# Recognizing YoeB with an antibody Fv

A tryptophan sits on the first strand of the endoribonuclease YoeB, flanked by an isoleucine and a phenylalanine. Together with an acidic helix and a patch of leucines, this strand forms the site addressed here by an antibody Fv. All structures and binding outcomes below come from computation, not measurement.

Target sequence: MKKIWFDEAWDDYIYWQAQDKKTIKRINALLKDIERNYFSGIGKPEPLKGELSGFWSRRIDDTNRLLYRINNDTLEILSCRSHYDDK

Starting design: VH: QVQLVQSGAEVKKPGASVKVSCKASGYESILYAIHWVRQAPGQGLEWMGRISMWRGRTKYAPRLQDRVTMTRDTSTSTVYMELSSLRSEDTAVYYCARDDGLSRYYDSKDDYWGQGTTVTVSS VL: DVVMTQSPLSLPVTLGQPASISCKSSQSLLDDDGVYRLNWFQQRPGQSPRRLIYKASELDSGVPDRFSGSGSGTDFTLKISRVEAEDVGVYYCMQRLFLPYTFGQGTRLEIK

Modelled complex:
């Protein structure tokens, strides 16, 4: 499955590679699960609303979420660090 | 019909600060970044940094990181670049530029630049 | 910082003739996805820069097809197949792989 990363999402992914191997492993598991089931599966997938309408969230841990969108069978990754309500 | 409109020219003394605004308009999401690029008279382009609209996260050129601050106001779709401790070598045209923030695999075919803001630092 | 070196810095060209601008980077611009993160910009006199080429070879929207980009690794080229009067200006390459993003020195294209 083709993956496209927002610049901030890629910065977060590299951040996790340097900071926490368990977190990066969780993110990779979520990404793999999305390939099997876009909108169901591990991490309590839920749709987002408002300005993030069309995006979905899966839990990485208590603090962090994987935010993503599916467009023509392409996985677009918006964020993999922090919560979607955090600014 | 996306446009970037910058604030007007500024004349400053050494040691002062300047704050340039860049207002985005047109059909848009908040999932884009604004870059700042400056050009000293008769010289080339220098990337200063970027700010994302959604979370306001910034990346600054290391050469400027102690003097530059970028902020944004999502309610007005406006970005601000503030440069402190001005020197004569900061005399330049300052441009804001937008991209869609998907530079890894999904580059927008569209490129948007502000008209430029001339900042003159003279004693 | 990645150093971007352009040649020539001044390029006088006869109308209707081809033009070629070289850009060399101090590091490979190949990203993990197999894409070269090299852009080309045009700045006409008195105007803001305009992106012509992204990903080393992809033509931006509304850019005439007489412009083309090529290259790999550290060596990149912008070509204009037939120079027109509106092409007068300064051309910059820019790498977008490593922070800080960096530009070449610019190539001034003039009609002789």
């Amino acid at each position: 499955m083709k993956k496209i990363w927002f610049d901030e999402a890629w910065d977060d992914y590299i951040y996790w590679q340097a900071q926490d191997k368990k977190t990066i492993k969780r993110i990779n598991a979520l990404l793999k699960d999305i390939e099997r089931n876009y909108f169901s599966g591990i991490g309590k997938p839920e749709p987002l609303k408002g300005e993030l309408s069309g995006f979905w969230s899966r839990r990485i841990d208590d603090t962090n979420r994987l935010l993503y969108r599916i467009n023509n069978d392409t996985l677009e990754i918006l964020s993999c660090r922090s919560h979607y309500d955090d600014k | 019909q996306v446009q970037l409109v910058q604030s007007g020219a500024e004349v400053k003394k050494p040691g002062a600060s300047v704050k340039v605004s860049c207002k985005a308009s047109g059909y848009e999401s908040i999932l884009y970044a604004i870059h700042w690029v400056r050009q000293a008279p008769g010289q080339g382009l220098e990337w200063m940094g970027r700010i994302s609209m959604w979370r306001g996260r910034t990346k600054y050129a290391p050469r400027l990181q102690d003097r530059v601050t970028m902020t944004r106001d999502t309610s007005t779709s406006t970005v601000y670049m503030e440069l402190s401790s001005l020197r004569s070598e900061d005399t330049a045209v300052y441009y804001c530029a937008r991209d869609d923030g998907l530079s890894r695999y999904y580059d927008s075919k569209d490129d948007y630049w502000g008209q430029g803001t001339t900042v003159t630092v003279s004693s | 910082d990645v150093v971007m070196t352009q040649s020539p810095l001044s390029l006088p060209v006869t109308l209707g003739q081809p033009a070629s601008i070289s850009c060399k980077s101090s590091q490979s611009l190949l990203d993990d996805d197999g894409v070269y993160r090299l852009n080309w910009f045009q700045q006409r006199p008195g105007q803001s820069p305009r992106r012509l080429i992204y990903k080393a070879s992809e033509l931006d929207s509304g850019v005439p097809d007489r412009f083309s980009g090529s290259g790999s690794g550290t060596d990149f080229t912008l070509k204009i197949s037939r120079v027109e009067a509106e092409d007068v200006g300064v051309y910059y390459c820019m790498q977008r792989l490593f922070l800080p993003y960096t530009f070449g020195q610019g190539t001034r294209l003039e009609i002789k």

Numbering is sequential along each chain. At the start, heavy-chain Tyr105 lies against the target's Trp5, and heavy-chain Leu102 against its Phe6. Heavy-chain Trp54 covers target Leu52, Leu67 and Leu78, while arginines of CDR-H2 pair with the acidic helix. Each variant is made from the running best and compared with it.

## Heavy-chain S29F

The CDR-H1 swap S29F leaves predicted binding essentially unchanged. Neither the small serine nor the bulky phenylalanine keeps steady contact with YoeB, so the added ring has no evident partner. Elsewhere, heavy-chain Glu28 gains a salt bridge to target Arg69, and contacts with target Glu8 are rearranged. The starting design remains the running best.

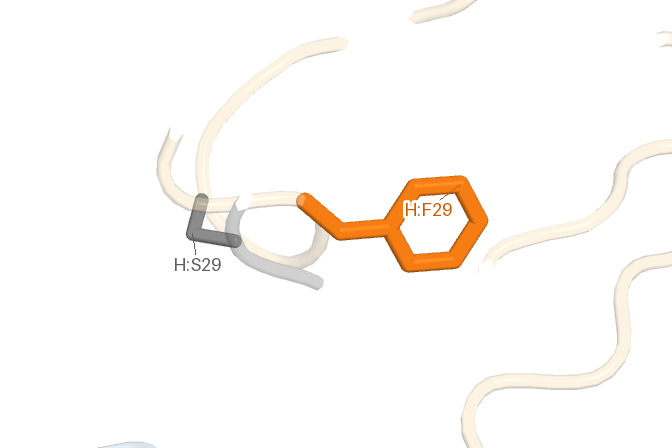
Heavy-chain S29F, with the old side chain gray and the new one orange; target residues, blue in close-ups, are too distant to appear here. Dashes in these pictures mark polar contacts in a single prediction; only those that persist from model to model count as bonds in the text.

## Heavy-chain D110L

In CDR-H3, D110L is predicted to strengthen binding and is carried forward. Neither residue has a lasting target contact, so any benefit of removing the charge is presumably indirect. Heavy-chain Glu28 now pairs with target Arg69, and heavy-chain Trp54 reaches target Tyr84, while heavy-chain Arg50 loses its salt bridge to target Asp7. These mixed shifts offer no clear explanation.

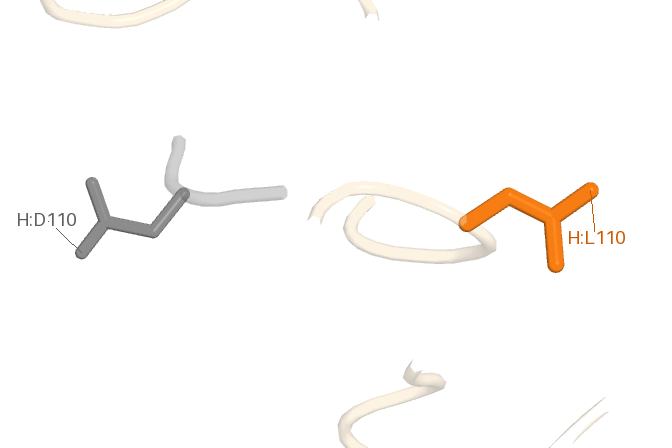
Heavy-chain D110L, with the old binder laid onto the new pose and no target residue near enough to draw.

## Heavy-chain E28Q, R104S and Y105R

Together, E28Q, R104S and Y105R are computed to be unfavorable. In CDR-H1, Gln28 exchanges the salt bridge for hydrogen bonds to the backbone of target Glu51 and Ser53. In CDR-H3, Ser104 gives up the arginine's packing against target Trp10 and bonds through its backbone to target Asp7.

Heavy-chain Tyr105 of the running best rests on target Ile4 and Trp5 and hydrogen-bonds to the latter's backbone; arginine keeps none of this. Lost packing on both tryptophans is a plausible cost, though no swap is isolated. The variant is set aside.

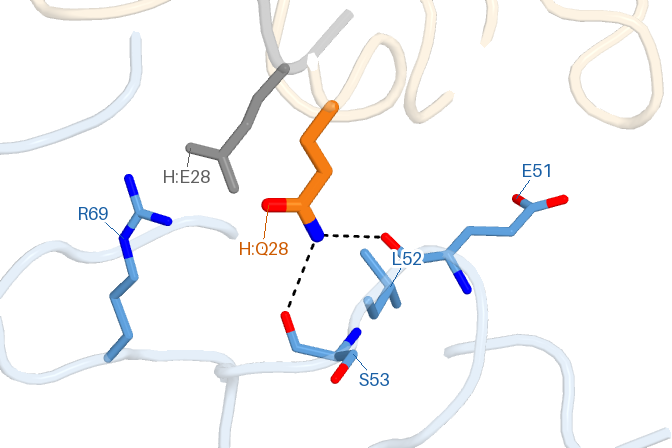
Heavy-chain E28Q beside target Glu51, Leu52, Ser53 and Arg69.

## Heavy-chain E28Q and W54F, light-chain D32S

The variant combining heavy-chain E28Q and W54F with light-chain D32S is more likely to bind, by the model. The neutral amide of heavy-chain Gln28 again bonds to the backbone of target Glu51 and Ser53. In CDR-H2, the smaller Phe54 retains the tryptophan's contacts with the target's three leucines and Tyr84, and adds target Ser79. Light-chain position 32, in CDR-L1, has no steady contact either way. The credit cannot be divided, and all three swaps enter the running best.

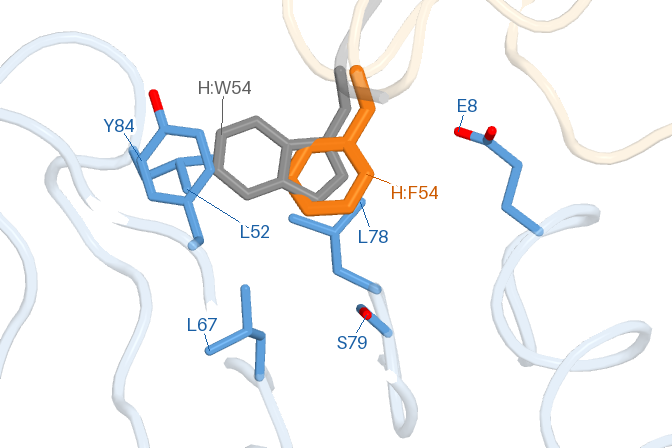
Heavy-chain W54F among target Glu8, Leu52, Leu67, Leu78, Ser79 and Tyr84.

## Heavy-chain Y105P

Y105P is predicted to impair binding and is not kept. Proline still touches target Ile4, but loses both the packing and the hydrogen bond with target Trp5. Its compact ring has neither tyrosine's reach nor its hydroxyl, which probably accounts for the decline.

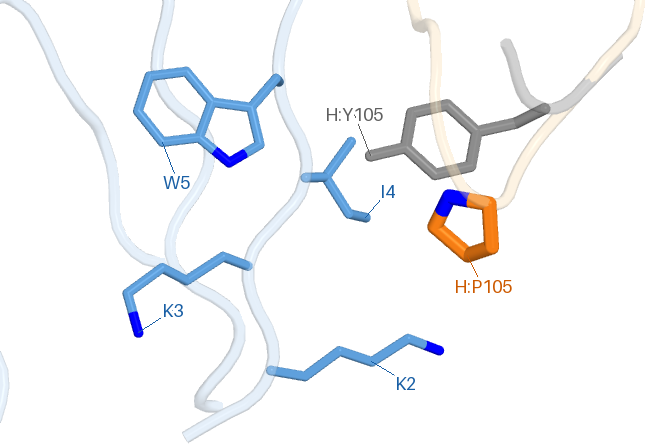
Heavy-chain Y105P beside target Lys2, Lys3, Ile4 and Trp5.

## Heavy-chain G101E and Y105R, light-chain Y36N

Heavy-chain G101E and Y105R with light-chain Y36N give a variant that is inferior by the score. In CDR-H3, Glu101 preserves glycine's main-chain hydrogen bond with target Asp7, but Arg105 finds no stable partner and Ser103 loses its bonds to that aspartate. Light-chain position 36, in CDR-L1, stays out of steady contact. A looser hold by CDR-H3 may be responsible, and the running best stands.

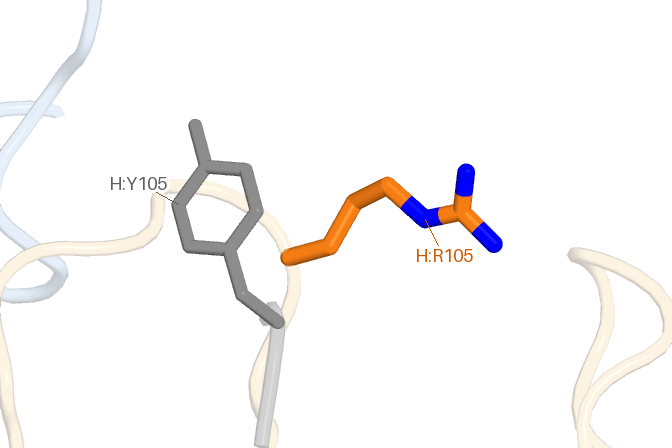
Heavy-chain Y105R, with the old binder laid onto the new pose and no target residue within drawing range.

## Heavy-chain Y105L

The single swap Y105L is predicted to weaken binding and is dropped. Leucine is hydrophobic, yet it fails to settle on target Ile4 and Trp5, and its side chain cannot form a hydrogen bond. Heavy-chain Tyr106 picks up target Ile4, and heavy-chain Ser103 makes a main-chain bond to target Trp5, but these neighbors apparently cannot compensate.

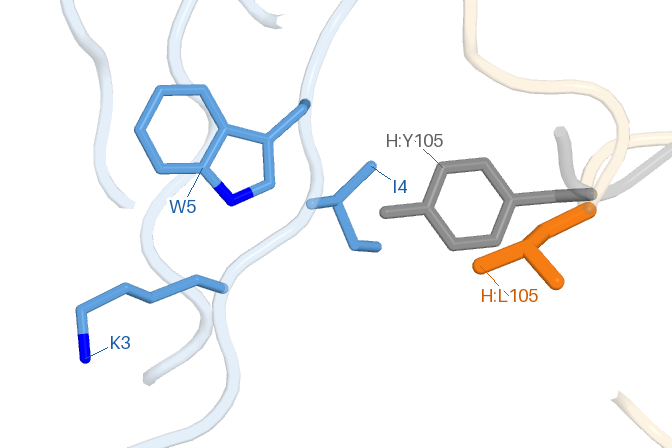
Heavy-chain Y105L beside target Lys3, Ile4 and Trp5.

## Heavy-chain S52T, G101E and Y105H

With S52T, G101E and Y105H, the Fv is less likely to bind, by the model. In CDR-H2, Thr52 merely leans on target Glu8, where serine makes a hydrogen bond. Heavy-chain Glu101 adds contact with target Phe6 but brings a negative charge close to target Glu8. Heavy-chain His105, although aromatic, loses the tyrosine's contacts. Any of these could contribute, and none is retained.

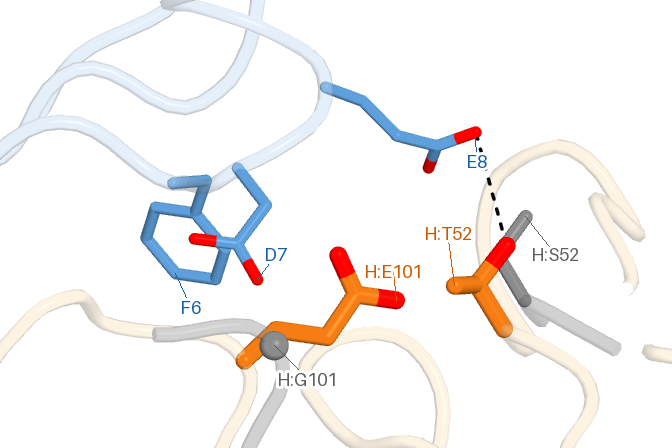
Heavy-chain G101E and S52T near target Phe6, Asp7 and Glu8.

## Heavy-chain F54L

F54L is computed to be favorable and joins the running best. Leucine keeps contact with target Leu52, Leu78 and Tyr84 while releasing target Leu67 and Ser79. The contacts alone do not explain the gain. One inference is that a compact aliphatic side chain fits this leucine-rich surface more comfortably than a rigid ring.

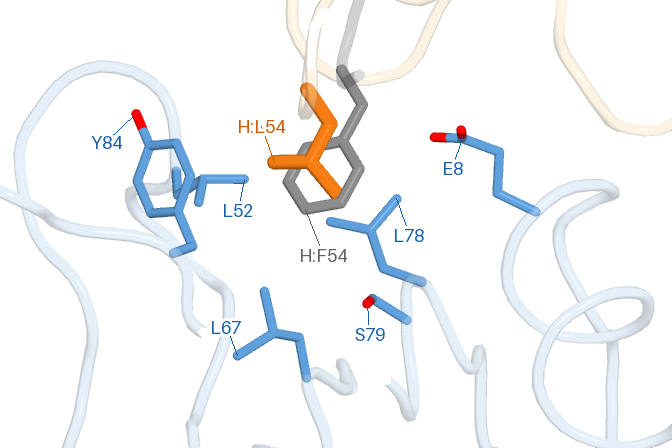
Heavy-chain F54L among target Glu8, Leu52, Leu67, Leu78, Ser79 and Tyr84.

## Heavy-chain L102I

The CDR-H3 swap L102I is predicted to weaken binding sharply. Isoleucine keeps leucine's contact with target Phe6 and also reaches target Ile4, but heavy-chain Tyr105 loses its hydrogen bond to the backbone of target Trp5. Moving the side chain's branch point may disturb how the loop sits on the strand, even though size and hydrophobicity hardly change. Leucine stays.

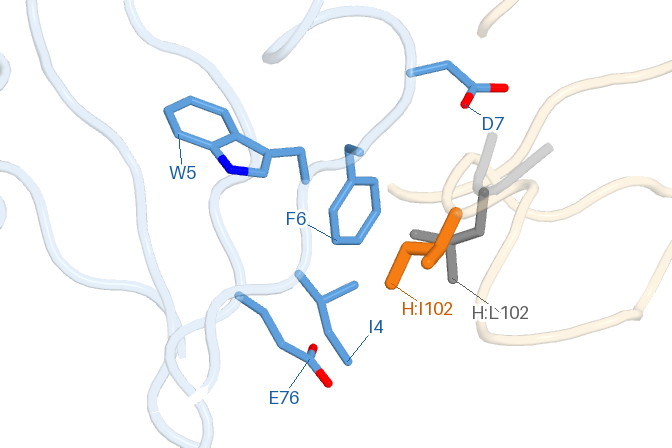
Heavy-chain L102I with target Ile4, Trp5, Phe6, Asp7 and Glu76.

## Heavy-chain Y105R

On its own, Y105R is far inferior by the score. Arginine lies against target Lys2 and Ile4, abandoning target Trp5 and placing its positive charge beside the lysine's. Heavy-chain Arg104 also slips off target Trp10. Charge repulsion probably compounds the lost packing and hydrogen bond, and the running best keeps its tyrosine.

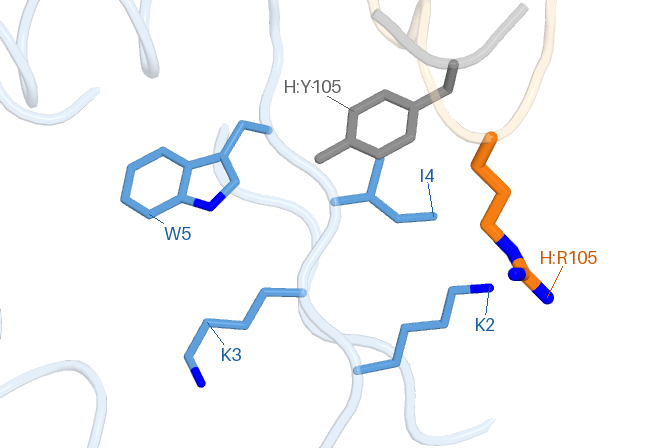
Heavy-chain Y105R beside target Lys2, Lys3, Ile4 and Trp5.

## Heavy-chain R57T

In CDR-H2, R57T is predicted to impair binding and is not adopted. Arginine forms salt bridges with target Glu8 and Asp12, whereas the short, neutral threonine only hydrogen-bonds to the glutamate. The swap does remove a positive charge near target Arg81, but pairing with the acidic helix seems to matter more.

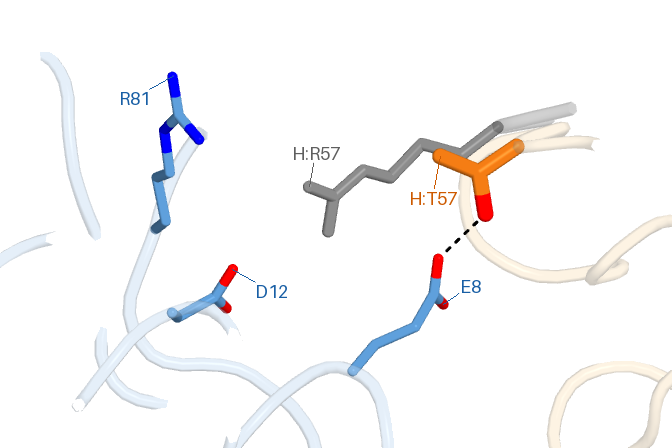
Heavy-chain R57T with target Glu8, Asp12 and Arg81.

## Heavy-chain L102Y

L102Y is computed to be strongly unfavorable, so leucine again remains. The larger tyrosine extends beyond target Phe6 to the target's Ile4 and Glu76, hydrogen-bonding to the latter. As with isoleucine, however, heavy-chain Tyr105 loses its bond to the backbone of target Trp5. The shared loss suggests that new contacts here are worth less than the seating of the loop.

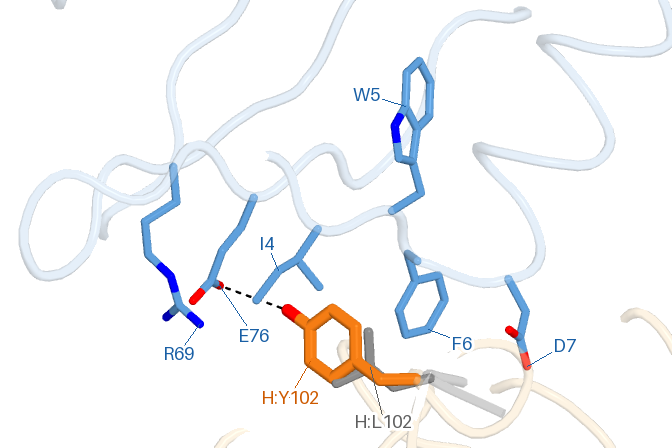
Heavy-chain L102Y with target Ile4, Trp5, Phe6, Asp7, Arg69 and Glu76.

## Heavy-chain Q28Y

The CDR-H1 swap Q28Y makes the Fv less likely to bind, by the model. Tyrosine only grazes target Glu51, and glutamine's hydrogen bonds to the backbone of target Glu51 and Ser53 disappear. Heavy-chain Ser103 also lets go of target Asp7. A slender amide appears to suit this target loop better than a bulky ring, and glutamine is retained.

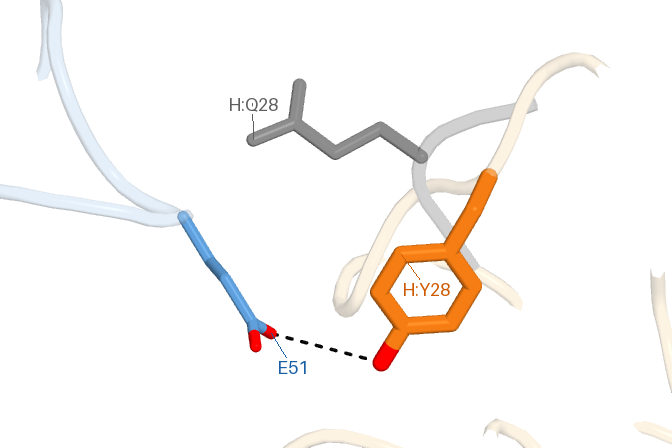
Heavy-chain Q28Y near target Glu51, with the old binder laid onto the new pose.

## Heavy-chain I30L, L54W and Y105K

Combining I30L, L54W and Y105K is predicted to impair binding severely. In CDR-H1, Leu30 touches target Glu51 and Leu52 just as isoleucine does. Heavy-chain Trp54 regains target Leu67 and Ser79, while heavy-chain Lys105 loses the tyrosine's hold on the strand. Earlier variants cast suspicion on both of the latter swaps, but their shares cannot be separated. None is carried forward.

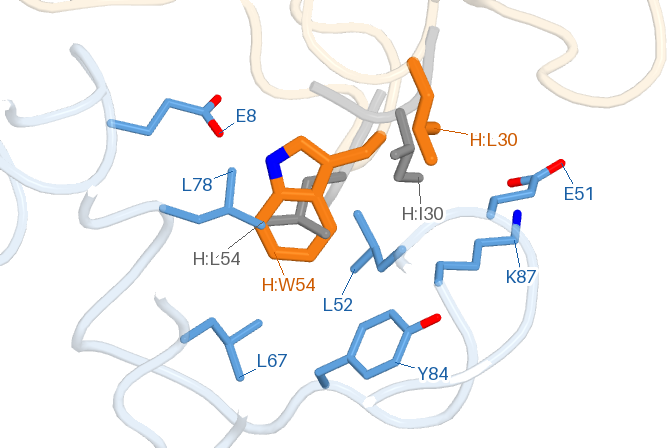
Heavy-chain L54W and I30L with target Glu8, Glu51, Leu52, Leu67, Leu78, Tyr84 and Lys87.

## The final design

The overall best carries heavy-chain E28Q, W54L and D110L with light-chain D32S. It is far superior to the starting design by the score, and its interface is predicted with moderate confidence.

Final sequence: VH: QVQLVQSGAEVKKPGASVKVSCKASGYQSILYAIHWVRQAPGQGLEWMGRISMLRGRTKYAPRLQDRVTMTRDTSTSTVYMELSSLRSEDTAVYYCARDDGLSRYYDSKLDYWGQGTTVTVSS VL: DVVMTQSPLSLPVTLGQPASISCKSSQSLLDSDGVYRLNWFQQRPGQSPRRLIYKASELDSGVPDRFSGSGSGTDFTLKISRVEAEDVGVYYCMQRLFLPYTFGQGTRLEIK

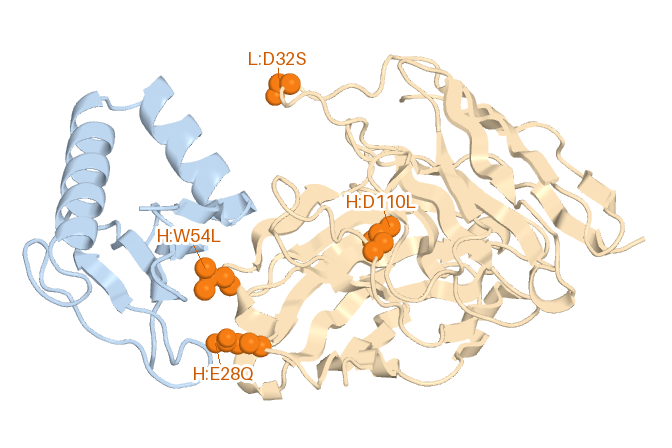
The whole final complex, with the target pale blue, the binder pale orange and side chains that differ from the start as orange spheres.

## What YoeB asks of a binder

The predictions favor an interface carried by the heavy chain. Along the target's first strand, they prefer tyrosine at heavy-chain 105, which combines packing on target Ile4 and Trp5 with a hydrogen bond to the backbone, and leucine at heavy-chain 102 against target Phe6. Nearby, heavy-chain Gly101 and Ser103 hold target Asp7, and heavy-chain Arg104 covers target Trp10, although none of these three is varied alone.

At the leucine patch, the model favors a modest aliphatic side chain at heavy-chain 54, alongside heavy-chain Ile30 and Leu31. The acidic helix calls for positive charge, supplied by heavy-chain Arg55 and Arg57, and the loop around target Glu51 suits an amide at heavy-chain 28. Leucine is preferred to aspartate at heavy-chain 110, for no evident contact reason.

The predictions argue against replacing heavy-chain Tyr105, especially with a positive residue near target Lys2, against reshaping heavy-chain Leu102, and against removing the charge of heavy-chain Arg57. Added contacts are a poor guide on this surface when they come at the cost of an established hydrogen bond to the target's backbone.